# Mutations in a minibinder against an Amycolatopsis Knr4/Smi1-like protein

The target was a Knr4/Smi1-like domain-containing protein from Amycolatopsis.

Target sequence: MGLMMGEIEEIASVLRERYGHGEVVGISPDEVEEVRVRQGVEELPLEYRRFLALMGRRAGGMLVGTDIFYPAILPLKDSLDDFPVVRDLISSVPGSLVLGMHQGYQVYVVTDVGSSDPKVLMYEEDEDAPVSEWDSFTDFLRSEMAQLD

Starting binder: MEYTDEELEEAMELFERALAVTKDKELRRLARKYYSIARELLEFGPEYVYGEMDEEEAEEAIELMEKVLEEAQ

A model of the two together, with the target as the first chain:
Amino acid sequence: MGLMMGEIEEIASVLRERYGHGEVVGISPDEVEEVRVRQGVEELPLEYRRFLALMGRRAGGMLVGTDIFYPAILPLKDSLDDFPVVRDLISSVPGSLVLGMHQGYQVYVVTDVGSSDPKVLMYEEDEDAPVSEWDSFTDFLRSEMAQLD
Amino acid sequence: MEYTDEELEEAMELFERALAVTKDKELRRLARKYYSIARELLEFGPEYVYGEMDEEEAEEAIELMEKVLEEAQ
């Protein structure tokens, strides 16, 4: 196997160098399966599964402040009463995901079903349209990593 | 002032219970915010979270949710 590391593996490597090995922690295959079940989807996007496997419990300082890690992620798709625009969107797109919620007012979603590295949308409470978007999940993570000083 | 793990867990339970009974939009927003903050303090420590935390608002949120639960009984 002489291939370059994938983008998620590169991100994990950068974070380990910056924060230390013990600060970048993934979750088990059983925990990844629990995420899939709670999202109510037949399959998680490949790059999201890789994120969970390498960083799903903790990613150094990246995304601290956002409920995106295991187990905080588990109830979020069922917790959209205060986000009717997002709830309606998720209901209209079978296979969609709720990736995370920042401090109870920003919700990150995926509606690009079937993509291995899907587009990410962010909605704020009381907004009718996405406030931010990223062309792919790996772009989203790189954007978050770039903001770490 | 640091919070103990027990205090953070109690705060999370308080906010979760308040969210189950109040329909007031602003109280629900406050409860969602501080549930998330308490959980992150418990799991990650104060490092990043304290930089954006308003302790006076957090204490008010606890008092408000305690009143919400008292009135629901």

All structures and binding effects below were computed and would need confirmation by experiment.

## Helix 2 and the adjoining loop

Trial 1 made Y48R and V49Y in the binder's loop, where Tyr48 lay against target Val64 and Val49 only grazed it. The predicted association improved, and the variant became the parent, the best design so far and the basis for further mutations. Neither new side chain explained the gain, as Arg48 sat near the target's like-charged Arg58 and Tyr49 still only grazed Val64. Binder Tyr50, however, now packed on target Gly61 and Val64, suggesting a better-seated loop, although helix 2 lost some contacts.

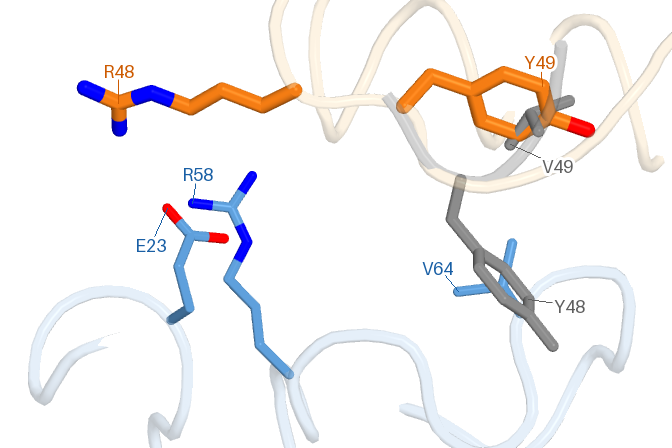
Y48R and V49Y near target Glu23, Arg58 and Val64, with the old binder overlaid on the new pose, old side chains gray, new ones orange and target residues blue. These views use one predicted model apiece and draw its polar contacts as dashes; the text follows the consensus of the predictions, so the two can differ.

Trial 2 introduced R29K and K33S in helix 2. Arg29 had packed on target Tyr105 and paired with Glu125, while Lys33 rested on Gln103. Relative to the parent, the mutations made the predicted interaction far weaker, and no reliable pose emerged. Lysine kept the charge at position 29, so arginine's broad guanidinium group or the long side chain at 33 may have mattered.

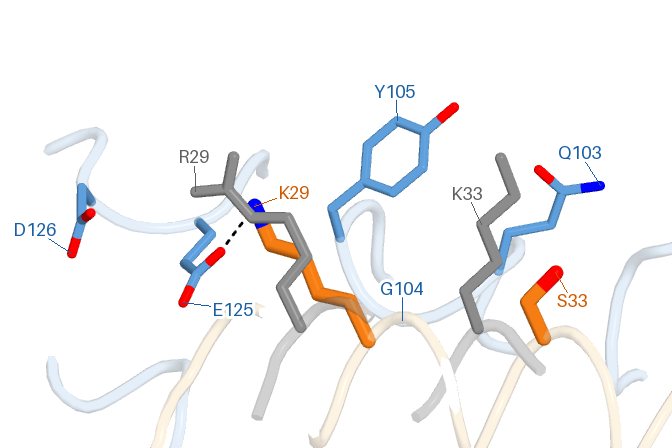
R29K and K33S beside target Gln103, Tyr105 and Glu125.

Trial 3 combined I37R, A38V and P46N. Ile37 had brushed target Gln103, and the other two residues had no consistent target contact. The modelled interaction suffered. The new residues added no contacts, and binder Glu40 stopped packing on target Gly65, perhaps reflecting a shift of the helix.

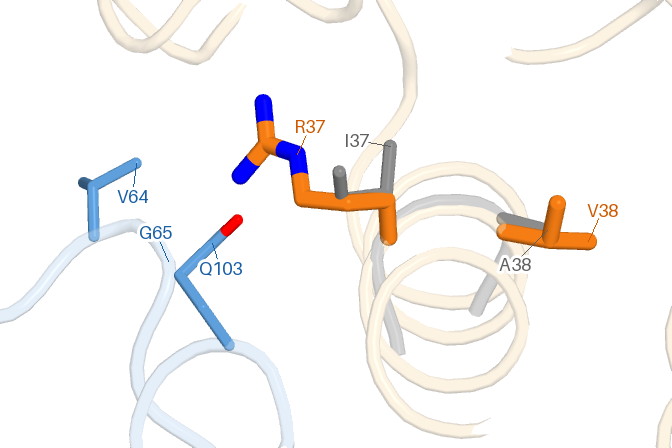
I37R and A38V near target Val64, Gly65 and Gln103.

Trial 4 made E40Y and Y50V. Glu40 had hydrogen-bonded to the backbone of target Gly65, and Tyr50 had covered Tyr19, Gly60, Gly61 and Val64. The predicted association deteriorated sharply. Tyr40 packed on Val64 and Gly65 without the hydrogen bond, and Val50 reached only Val64. Losing either the polar anchor or the ring's broad coverage could have been responsible.

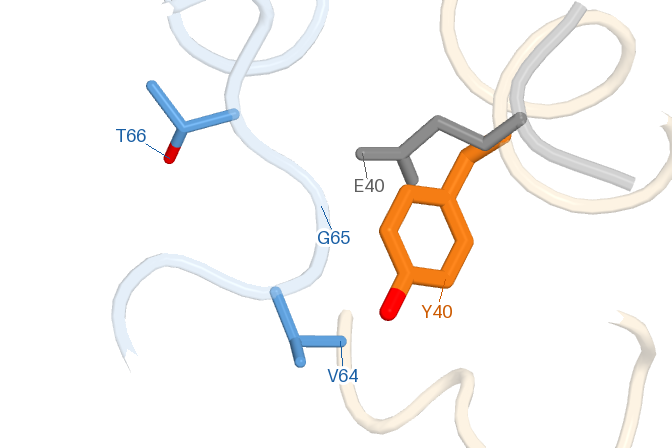
E40Y beside target Val64, Gly65 and Thr66.

Trial 5 introduced K25R, E40N and P46N. Lys25 had formed a salt bridge with target Asp126, Glu40 had bonded to the Gly65 backbone, and Pro46 had no lasting contact. The mutations made the computed interaction stronger, and all were carried forward. Arg25 kept the salt bridge, and Asn46 made no steady contact. Asn40 retained the Gly65 bond and added one to target Asp67, so a neutral amide plausibly suited this acidic neighbor better than a carboxylate had.

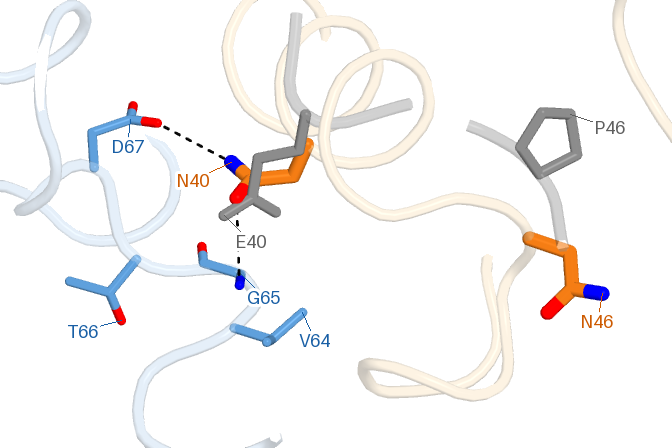
E40N and P46N with target Gly65, Thr66 and Asp67.

## Helix 2 and the target's acidic residues

Trial 6 made R32T and K33Q. Arg32 had formed salt bridges with target Asp82 and Glu125, packed on Phe83 and hydrogen-bonded to the Gly104 backbone, whereas Lys33 only skimmed Gln103. The predicted interaction suffered greatly. The binder adopted a different pose, with Thr32 against target Gly65 and Asp67 and Gln33 out of steady contact. A short, neutral threonine probably could not hold the site that arginine had filled.

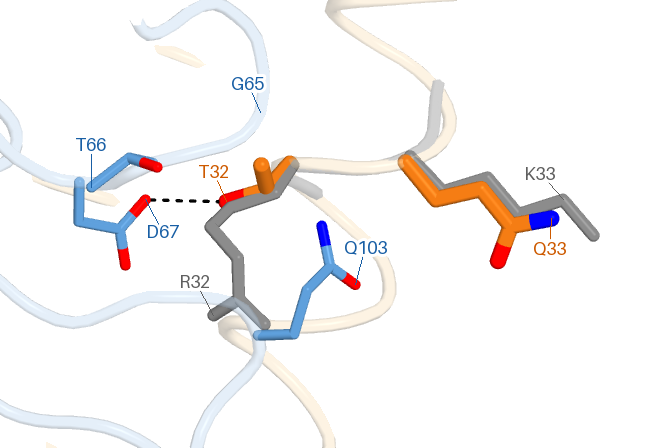
R32T and K33Q near target Gly65, Asp67 and Gln103, with the old binder overlaid on the new pose.

Trial 7 combined R28K, K33A and N40L. Arg28 had paired with target Asp82, Lys33 had grazed Gln103, and Asn40 had bonded to Gly65 and Asp67. The predicted association deteriorated severely, leaving no dependable pose. Leucine's side chain cannot form hydrogen bonds, a plausible liability here, but the other mutations may also have contributed.

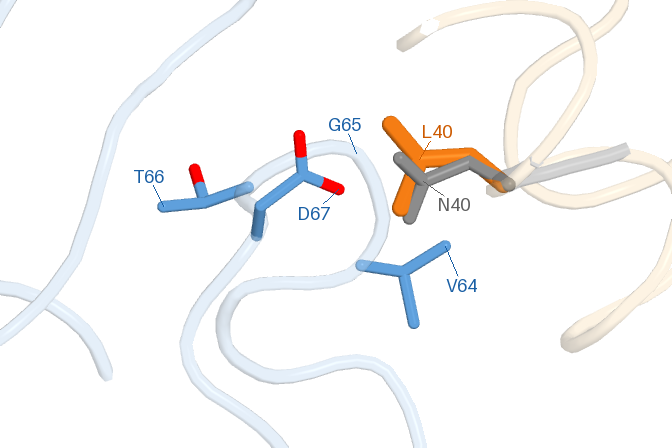
N40L overlaid on the parent's pose near target Gly65 and Asp67.

Trial 8 introduced S36E, N40S and Y50H. Ser36 and Asn40 had both hydrogen-bonded to target Asp67, and Tyr50 had lain on Val64. The mutations made the modelled interaction much weaker, and the binder could not be placed with confidence. Glutamate at 36 would have put a negative charge beside Asp67, making repulsion a possible cause.

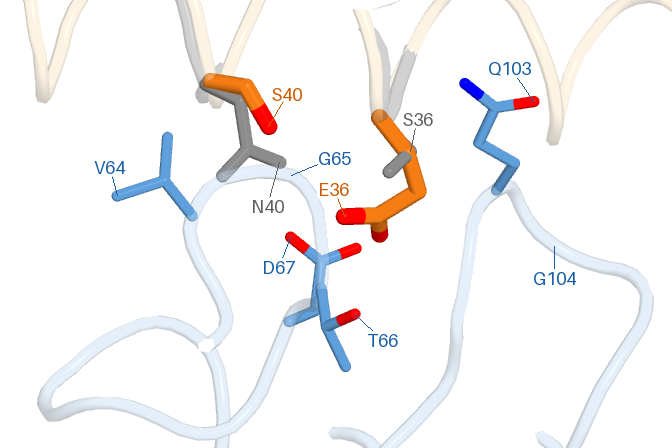
S36E and N40S overlaid on the parent's pose near target Gly65, Asp67 and Gln103.

Trial 9 made R32K and N40E, altering the arginine that bridged target Asp82 and Glu125 and the asparagine bonded to Gly65 and Asp67. The computed interaction suffered badly. Lys32 kept the salt bridges and the Gly104 bond but no longer packed on Asp82 or Phe83, and Glu40 lost the Asp67 bond. Earlier parents had accommodated Glu40, which suggested that arginine's shape mattered at 32 in addition to its charge.

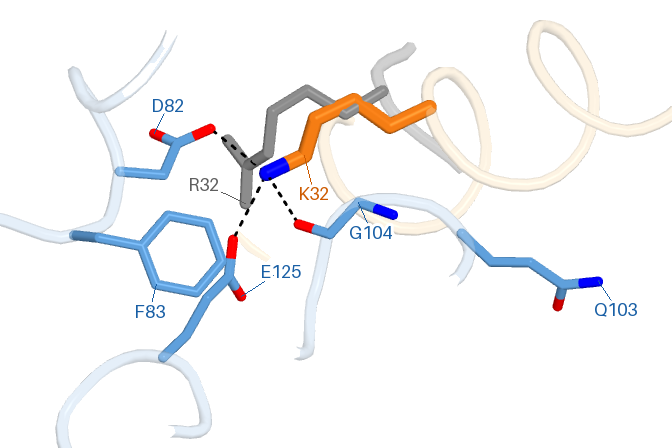
R32K among target Asp82, Phe83, Gly104 and Glu125.

Trial 10 combined T4S, R25K and I62L. Only Arg25 had engaged the target, through Asp126. The predicted association held about level, and the parent was retained. Lys25 made the same salt bridge and the other sites stayed out of contact, so either basic residue apparently served at 25.

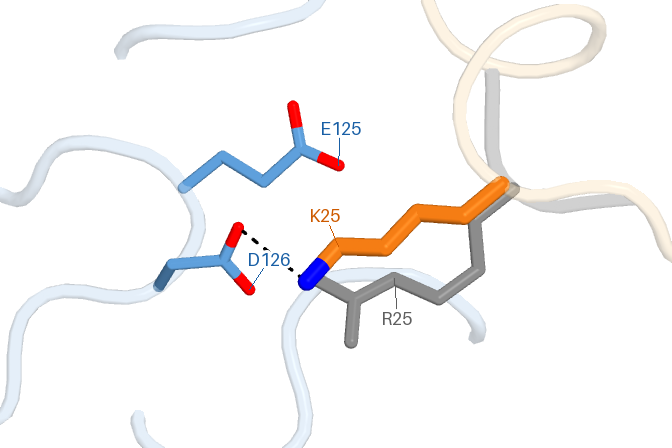
R25K beside target Glu125 and Asp126.

Trial 11 introduced S36A and E47G. Ser36 had bonded to target Asp67 and packed on Gln103, while Glu47 had no persistent contact. The mutations made the predicted interaction far weaker. Ala36 still met Gln103 but lacked the hydroxyl for Asp67. That loss was a likely cause, though Gly47 could also have loosened the binder's loop.

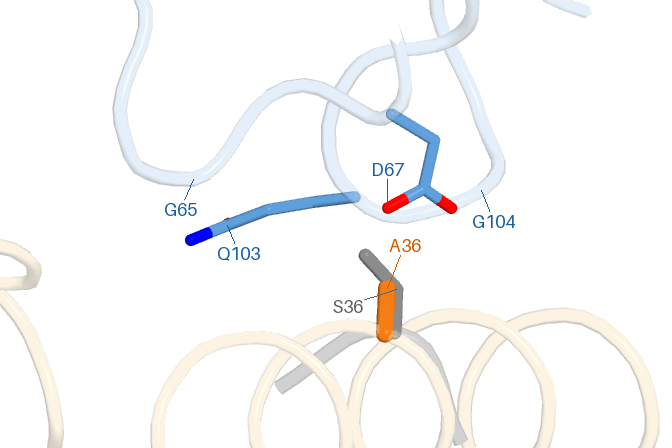
S36A near target Asp67 and Gln103.

## The surface around target Val64 and Gly65

Trial 12 made G51I in the loop and E59K in helix 3, neither site having been in steady contact with the target. The modelled interaction benefited, and this variant became the parent. Ile51 packed on target Val64, and binder Tyr49 gained contacts with Tyr19 and Gly60 and a hydrogen bond to Glu23. Lys59 had no steady contact, so added nonpolar packing and a repositioned loop seemed the likelier explanation.

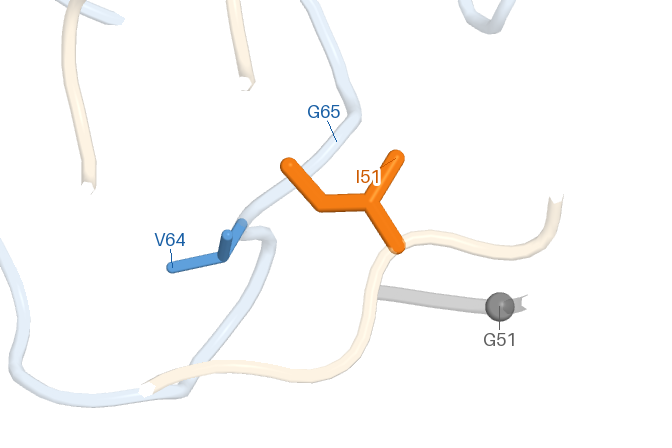
G51I beside target Val64 and Gly65.

Trial 13 introduced S36Y and N40G, replacing both residues that hydrogen-bonded to target Asp67. The predicted association deteriorated steeply, and no credible pose was found. Tyrosine may have been too bulky for the space serine occupied, while glycine offered no side chain for bonding and tends to destabilize helices.

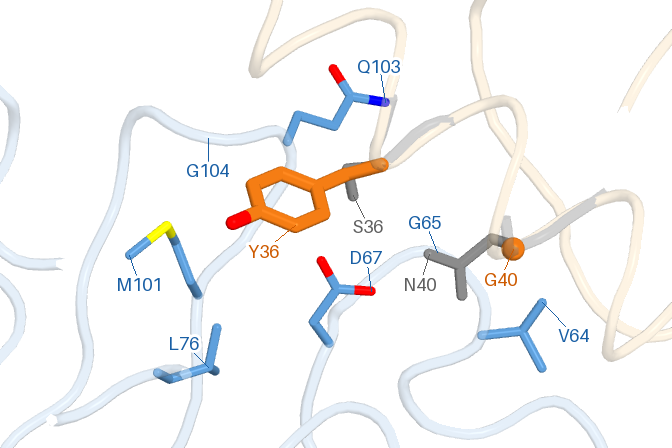
S36Y and N40G overlaid on the parent's pose near target Gly65, Asp67 and Gln103.

Trial 14 combined N40G and F44K. Asn40 had bonded to target Gly65 and Asp67, and Phe44 had packed against Arg58, Val64 and Phe69. The mutations made the computed interaction much weaker. Neither new residue held a contact, and binder Glu43 lost its backbone hydrogen bond with Arg58. Lysine probably suited this largely nonpolar patch poorly, especially beside a positive charge.

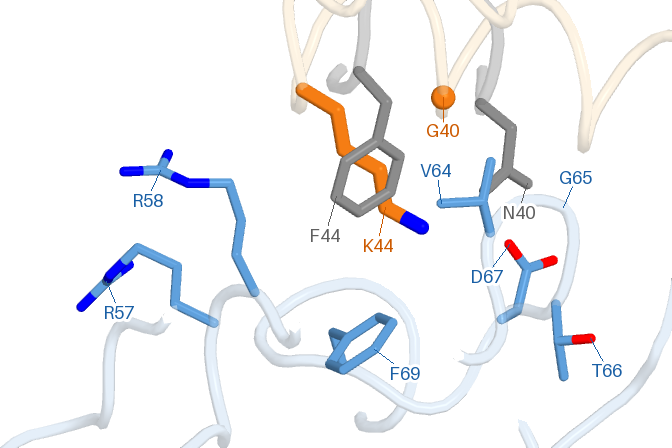
F44K and N40G near target Arg58, Val64, Gly65 and Phe69.

Trial 15 made N40S, again at the Gly65 and Asp67 site, and E52D, at a residue sharing a backbone hydrogen bond with target Gln103. The predicted interaction was essentially unaffected, and the parent was kept. Both new residues touched the target only lightly. The lost hydrogen bonds thus appeared dispensable in this parent, which pointed toward S36E or Y50H as the cause in trial 8.

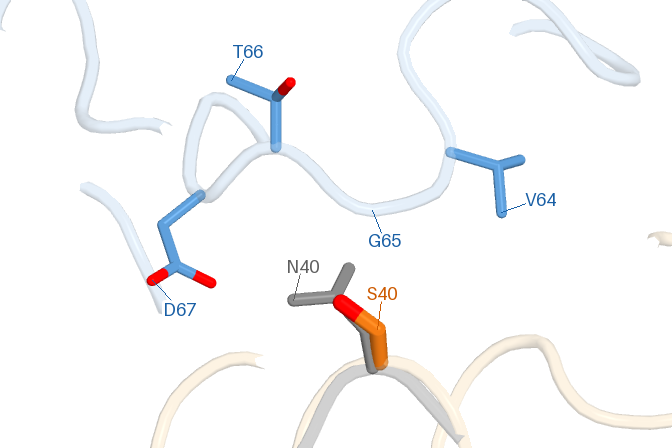
N40S beside target Gly65, Thr66 and Asp67.

Trial 16 introduced E43K and R48Y. Glu43 had shared a backbone hydrogen bond with target Arg58, and Arg48 by now formed a salt bridge with Glu23. The predicted association deteriorated greatly, with no reliable pose. Lys43 may have been repelled by Arg58. Tyr48, although accommodated in the starting binder, could not have supplied the salt bridge.

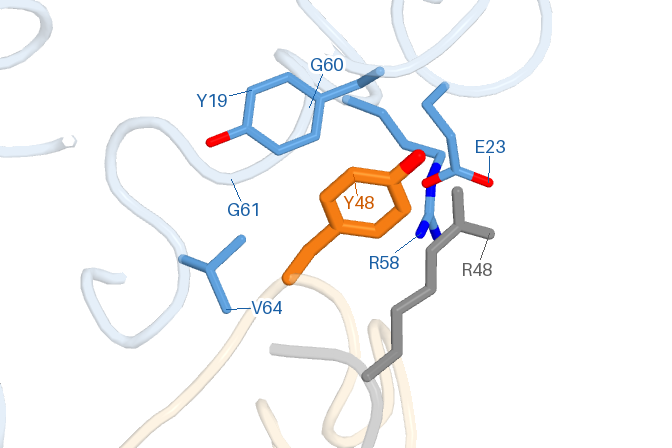
R48Y overlaid on the parent's pose near target Glu23, Arg58 and Val64.

Trial 17 combined R32Q, K33E and R48Q. Arg32 had paired with target Asp82 and Glu125, Lys33 had packed on Gln103, and Arg48 had paired with Glu23. The mutations made the modelled interaction far weaker, and the binder's placement became uncertain. Removing positive charges and adding a negative one probably worked against this acidic surface.

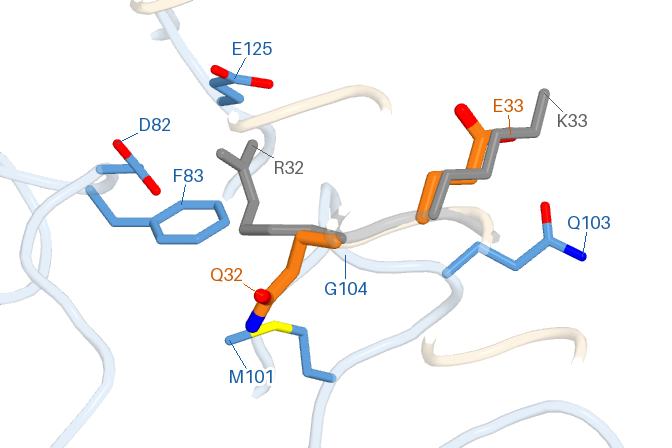
R32Q and K33E overlaid on the parent's pose near target Asp82, Gln103 and Glu125.

## The complete interface

The best design came from trial 12 and carried K25R, E40N, P46N, Y48R, V49Y, G51I and E59K. It was predicted to bind far better than the starting design, with a confidently modelled interface.

Final binder: MEYTDEELEEAMELFERALAVTKDRELRRLARKYYSIARNLLEFGNERYYIEMDEEEAKEAIELMEKVLEEAQ

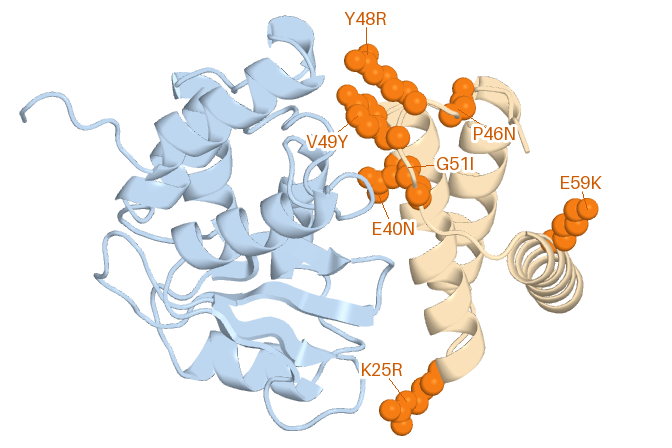
The final complex, with the target pale blue, the binder pale orange and side chains that differ from the start as orange spheres.

Because mutations were tested in groups, individual preferences remained inferences. The predictions favored a basic face on binder helix 2, with Arg28, Arg29, Arg32 and Arg39 pairing with target Asp82, Glu125 and Asp67, and either lysine or arginine at 25 for Asp126. Arg32 also supplied packing on Phe83 that lysine did not reproduce, and every variant replacing Lys33, beside target Gln103, fared much worse. Near target Asp67 and Gly65, the predictions favored small polar side chains: serine at binder position 36, and asparagine or serine at 40.

Around target Val64, they favored aromatic and nonpolar packing from binder Phe44, Tyr49 and Ile51, with Arg48 and Tyr49 engaging target Glu23. Tyr50 was best retained, although it lacked a steady contact in the final model. The changes to avoid were removing positive charge opposite the acidic residues, placing acidic or bulky side chains near Asp67, putting glycine at 40, and introducing lysine beside target Arg58.